# Editing a nanobody against a Coriobacteriaceae VOC domain-containing protein

The target was a VOC domain-containing protein from Coriobacteriaceae, possibly a single domain of it. The site combined a proline-bearing helical patch and nearby loops with strands carrying both hydrophobic and acidic side chains.

Target sequence: MQLSYAHTGIPITHQLGGMRYAPPMKLWISDPTISPDGIEYLYFEEGSPAPSMMKTHTHVALSTDDLDEAAAWCDEVVLGPFEDEPLPGMKQDVLFARKDDLLIEFCCSQ

Starting nanobody: QVQLVESGGGLVQAGGSLRLSCAASGFTSRIRLIGWYRQAPGKEREFVAAIFRNIDFAYYADSVKGRFTISRDNAKNTVYLQMNSLKPEDTAVYYCAVSRGAYTVDESSFPYWGQGTQVTVSS

Computed backbone of the complex, before any changes:
Amino acid sequence: MQLSYAHTGIPITHQLGGMRYAPPMKLWISDPTISPDGIEYLYFEEGSPAPSMMKTHTHVALSTDDLDEAAAWCDEVVLGPFEDEPLPGMKQDVLFARKDDLLIEFCCSQ
Amino acid sequence: QVQLVESGGGLVQAGGSLRLSCAASGFTSRIRLIGWYRQAPGKEREFVAAIFRNIDFAYYADSVKGRFTISRDNAKNTVYLQMNSLKPEDTAVYYCAVSRGAYTVDESSFPYWGQGTQVTVSS
């Protein structure tokens, strides 16, 4: 499997301008490609059903060509795989997994 | 392969209740959301409610909050929509749909649909 760094994601306690909203997760997400620090910020509203590790941990996002191999490299699946389309026409499969104390988001283009 | 069959529609007076069922078969491990949409005559199809397959959380359109309840029975591969305090504006064909996504309830994220069941609320 090939891995490449995509971004770092950090949960925060308030909404920022320009975030997209994910209603089923009660989650606001910033675009790391337009922020000056290259960071994806995540704001989870009260009552979000997202797993607690996603709400409490910085995550490293890695692009992969094989989600199944990426999951097998980790200790447990936290959420996914699920489909996301952060930009129109850019569908990807996403998997959050834990390796030791690290939260990793794997992204695989469709 | 994924097949969704709705039932439980009918004619009911305003203030009444109905319970819709969606029997599902052929689910892949990748299905994350199961939802209900509705389409009134001459209108666009609109989101009603969705429930995660494996998370105990349901999401509702504002127009139905407090009146409708979505639930699931994974042993029977069935999703239900309990509709209470029905209003004439709830008249529509109700569709069951499933998605591999977790971040949106936009119609375009739902590739699999049932045939629909008619709900008619008379005033």

Residues were numbered sequentially along each chain, without an antibody numbering scheme. All structures and effects on binding, however plausible, were computed rather than measured. Each variant was built on the running best and compared with it.

## G101V

The binder's G101, in CDR3, only grazed target F82 and E83 before valine replaced it. The variant ranked far lower, and no reliable binding pose emerged. A side chain branched so close to the backbone may have crowded the loop.

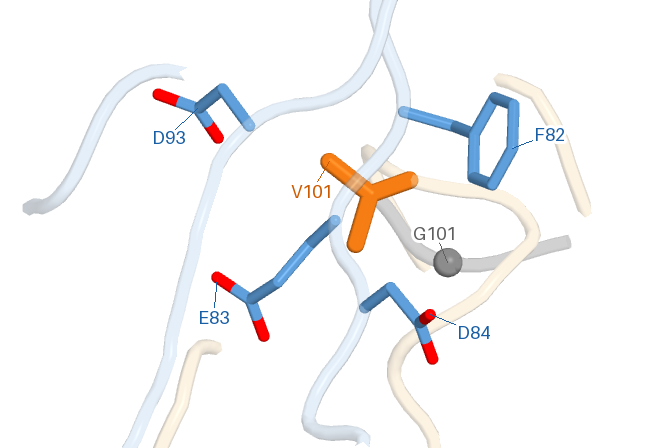
G101V overlaid on the earlier pose near target F82 and E83, with the old residue gray, the new one orange and target residues blue. In every panel, a dashed line is a polar contact in that particular model; the text counts only contacts that most of the models share.

## R30F

In CDR1, R30 lay against target P81 and formed a salt bridge with D93. With phenylalanine there, the design ranked lower. The ring touched both residues but could not pair with the aspartate's charge, which probably explained the drop.

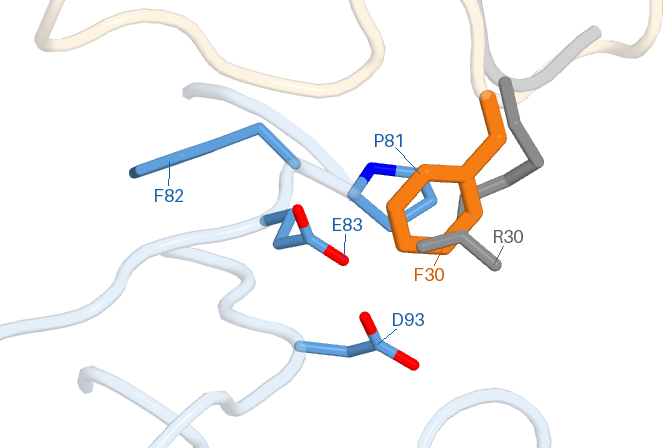
R30F beside target P81 and D93.

## F57L

Leucine replaced F57, a CDR2 residue resting on target K26 and P49. This variant ranked far lower. Its placement on the target was uncertain, leaving no contacts to explain why keeping a hydrophobic side chain was not enough.

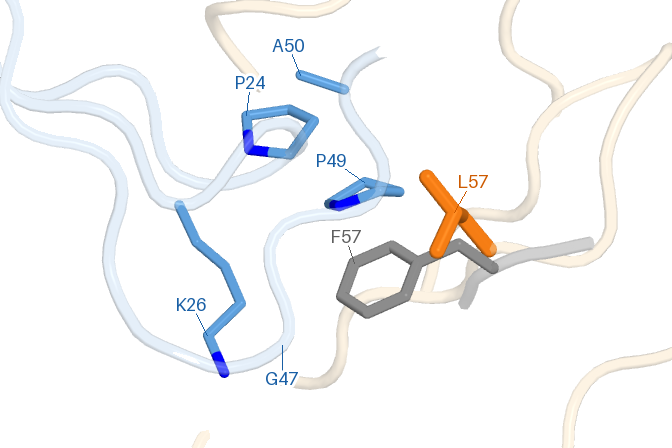
F57L overlaid on the earlier pose near target K26 and P49.

## A102F

The small CDR3 residue A102, which sat against target F82, became phenylalanine. The design ranked far below the running best and had no dependable pose. A space that suited a methyl group may have been too tight for a ring.

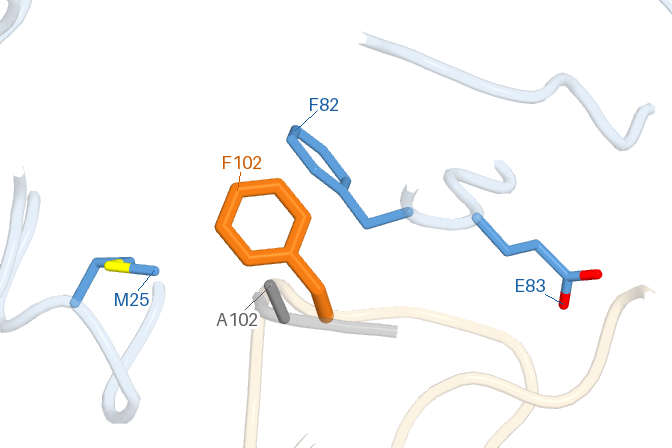
A102F with target M25, F82 and E83.

## Y103H

Y103 in CDR3 reached across target A22, M25, L27, I29, F82 and D84. Exchanging it for histidine gave a variant that ranked far lower, without a well-defined complex. The smaller, more polar ring was probably a poor match for this largely hydrophobic patch.

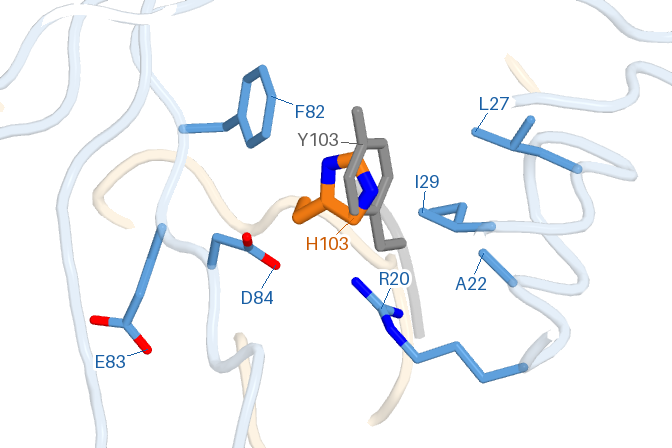
Y103H among target A22, L27, I29, F82 and D84.

## R30K

Lysine took the place of R30, the partner of target P81 and D93. The variant ranked lower. K30 held no consistent contact with the target, although binder R100 gained packing against target E83. Positive charge alone seemed insufficient, perhaps because the salt bridge needed arginine's longer reach and broad guanidinium group.

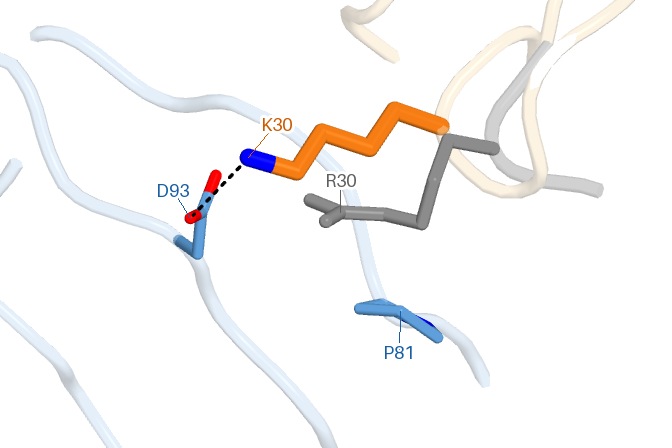
R30K near target P81 and D93.

## F57M

This edit swapped the ring of F57, which touched target K26 and P49, for flexible methionine. The result ranked far lower. M57 kept the contact with P49 but lost K26, apparently gaining nothing in return.

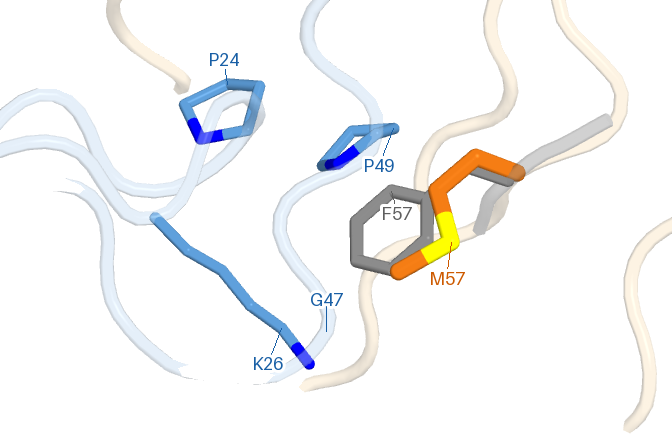
F57M with target K26 and P49.

## F57V

Valine offered a shorter, branched substitute for F57 beside target K26 and P49. It ranked far below the running best. Like methionine, it touched only P49. Aliphatic side chains seemed ill-suited here, though the contacts did not establish why.

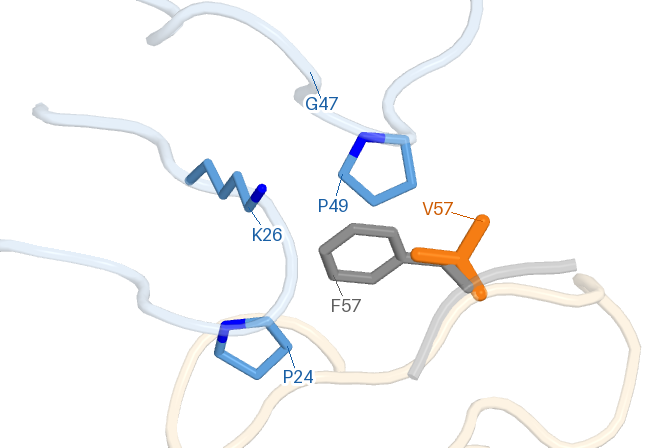
V57, from the F57V edit, near target P24, K26 and P49.

## L33K

L33 in CDR1 made a nonpolar contact with target P24. When it became lysine, the design ranked far lower and could not be placed reliably. Holding a charge against a proline ring, with less access to water, was a plausible cost.

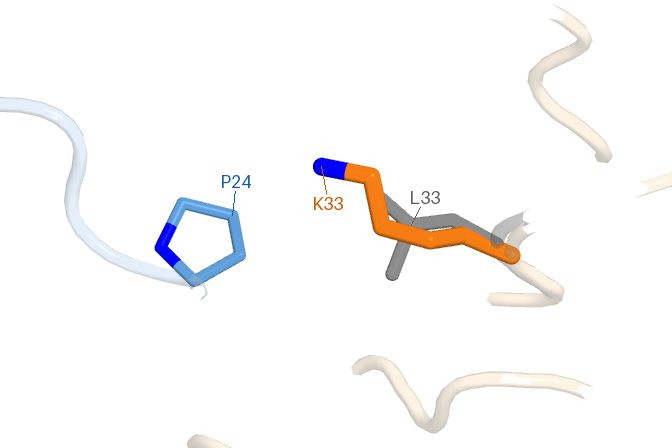
L33K overlaid on the earlier pose beside target P24.

## Y103R

Arginine replaced Y103, whose contacts spanned target A22, M25, L27, I29, F82 and D84. The variant ranked far lower, and its pose was uncertain. A charged chain probably could not stand in for the ring on that hydrophobic surface, even with an aspartate nearby.

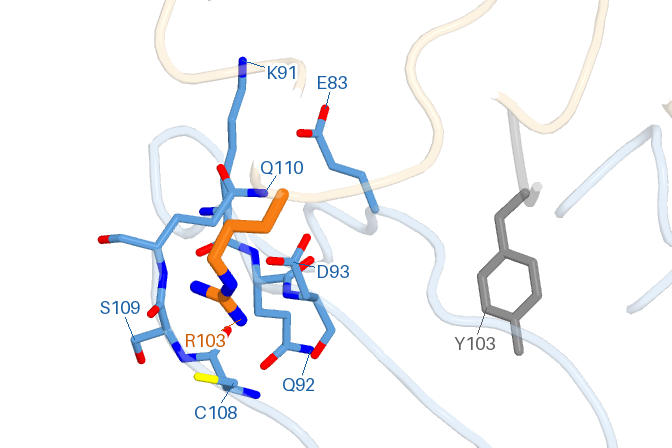
Y103R overlaid on the earlier pose, with target E83, K91, D93 and Q110 drawn.

## F52Y

The edit added a hydroxyl to F52, a CDR2 residue lying against target P24 and M25. Despite so small a change, the design ranked far lower. Y52 kept both contacts and hydrogen-bonded to the backbone of P24, but binder L33 lost its contact with that proline. Accommodating the hydroxyl may have disturbed the surrounding fit more than the bond repaid.

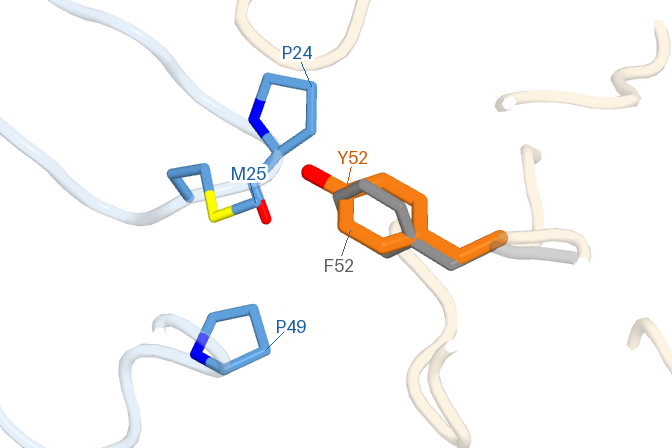
F52Y against target P24 and M25.

## L33E

Glutamate replaced L33, the binder's leucine on target P24. This variant ranked lower. The nanobody shifted, leaving E33 only brushing target P81 and F82. Binder F52 gained contacts with target L79 and G80, and binder N54 hydrogen-bonded to the G80 backbone.

Meanwhile, binder R30 lost its packing on P81, and R32 lost both its hydrogen bond to the P81 backbone and its contact with F82. The rearrangement suggested that charge of either sign sat poorly against P24.

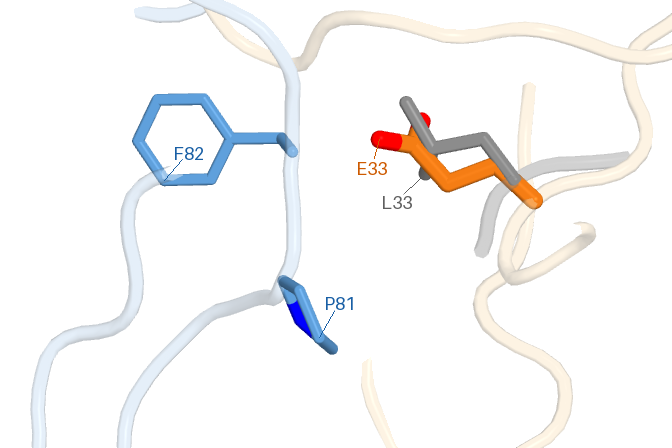
L33E near target P81 and F82, with the old binder overlaid on the new pose.

## Y59N

Y59 in CDR2, which leaned on target P23, was shortened to asparagine. The design ranked far lower, with no trustworthy pose. Aromatic rings pack well against proline, and a small amide probably could not supply the same surface.

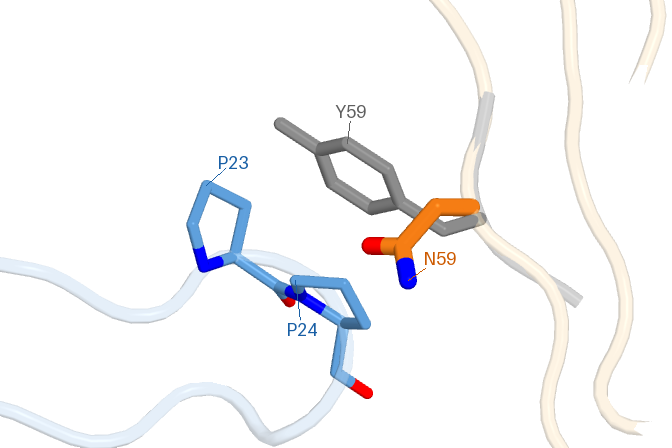
Y59N overlaid on the earlier pose near target P23 and P24.

## G101N

Asparagine replaced G101, which had made only glancing contact with target F82 and E83. The variant ranked higher and became the running best, so G101N was carried forward. N101 lay against E83 and hydrogen-bonded to its backbone, probably strengthening the loop's modelled grip on that strand. Unlike valine, asparagine is polar and unbranched at its first side-chain carbon, which may have let it fit.

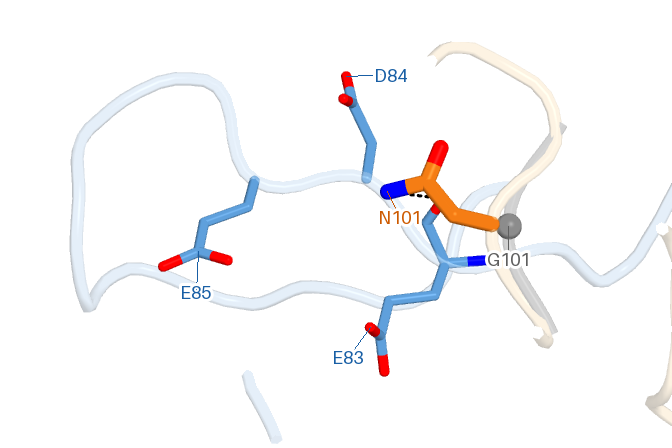
G101N beside target E83, D84 and E85.

## Y103K

On the N101 background, lysine replaced Y103 and its contacts with target A22, M25, L27, I29, F82 and D84. The outcome ranked far lower. K103 still touched A22, F82 and D84, forming a salt bridge with the last, but lost M25, L27 and I29 and came close to the like charge of target R20. Binder V105 also lost a contact with target P24. As with histidine and arginine, reduced hydrophobic coverage was a likely cause, and the salt bridge did not compensate.

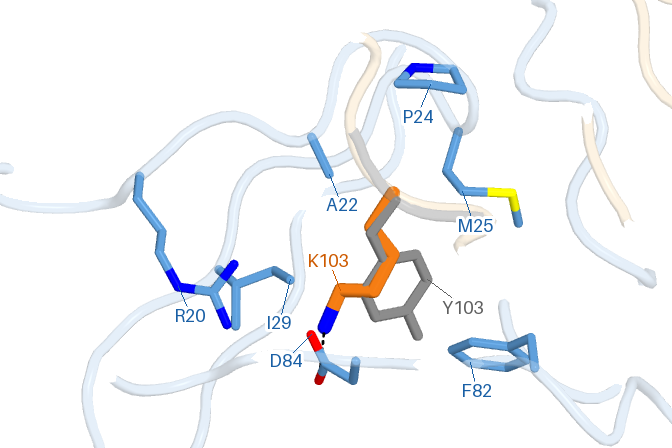
Y103K among target R20, A22, F82 and D84.

## L33R

Arginine was substituted for L33 at its contact with target P24. Ranking far lower, the variant had no reliable pose. Together with lysine and glutamate, it suggested that this position needed an uncharged partner for the proline.

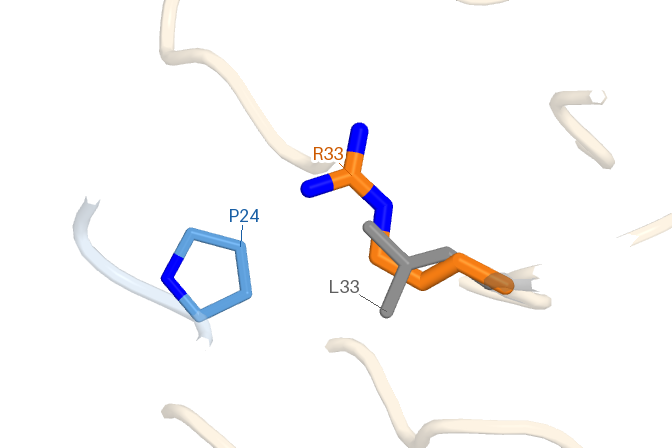
L33R overlaid on the earlier pose next to target P24.

## F57S

F57, still resting on target K26 and P49, became serine. The design ranked higher, and the edit was kept in the new running best. S57 touched only P49, just as methionine and valine had, so the contacts did not explain the gain and losing K26 could not alone explain the earlier drops. A small polar group may have suited this spot better than an aliphatic one. However, only serine was tested alongside N101, so the background may also have mattered.

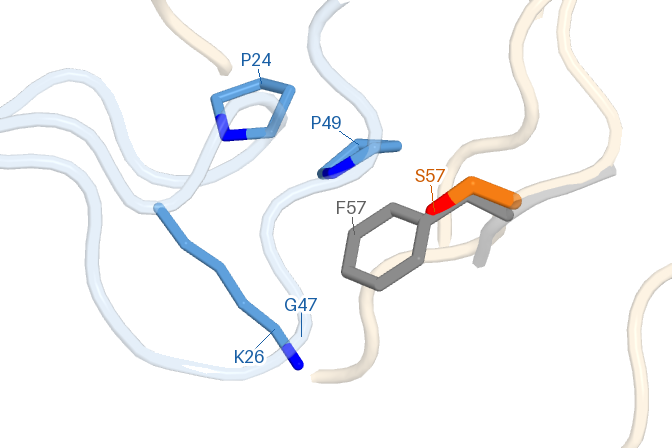
F57S near target P24, K26 and P49.

## The final design

The best design overall carried G101N and F57S. It ranked far higher than the start, and its interface was predicted with confidence.

Final nanobody: QVQLVESGGGLVQAGGSLRLSCAASGFTSRIRLIGWYRQAPGKEREFVAAIFRNIDSAYYADSVKGRFTISRDNAKNTVYLQMNSLKPEDTAVYYCAVSRNAYTVDESSFPYWGQGTQVTVSS

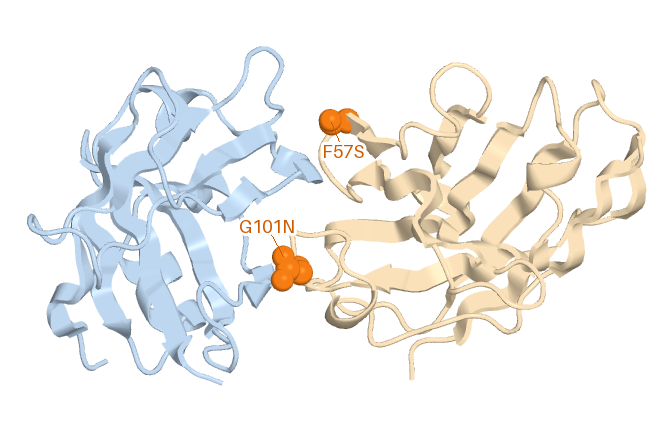
The final complex, with the target pale blue, the binder pale orange and the edited side chains, S57 and N101, as orange spheres.

## What the predictions favored at this site

The predictions favored a large aromatic side chain at binder position 103, where tyrosine covered target A22, M25, L27, I29 and F82. Around the target's helical patch they favored largely nonpolar packing, with binder Y59 on P23, F52 on P24 and M25, and L33 on P24. Binder V105 also touched P24 but was never varied.

Along the acidic strands, the preferred contacts were polar. Binder R30 paired with target D93, and N101 hydrogen-bonded to the backbone of target E83. Two unvaried arginines added to this network: binder R100 formed a backbone hydrogen bond with E83 and salt bridges with E83 and D93, while R32 hydrogen-bonded to the target's P81 backbone and lay against F82. Small side chains suited binder position 102, with alanine against F82, and position 57, with serine against P49, at least alongside N101.

The changes to avoid, by these predictions, were charge at binder position 33, histidine or a basic chain at 103, valine at 101, a bulky ring at 102, aliphatic replacements at 57, a hydroxyl on F52, and loss of the ring at 59 or the arginine at 30. A new hydrogen bond or salt bridge did not pay off in the variants where it came at the expense of nonpolar packing.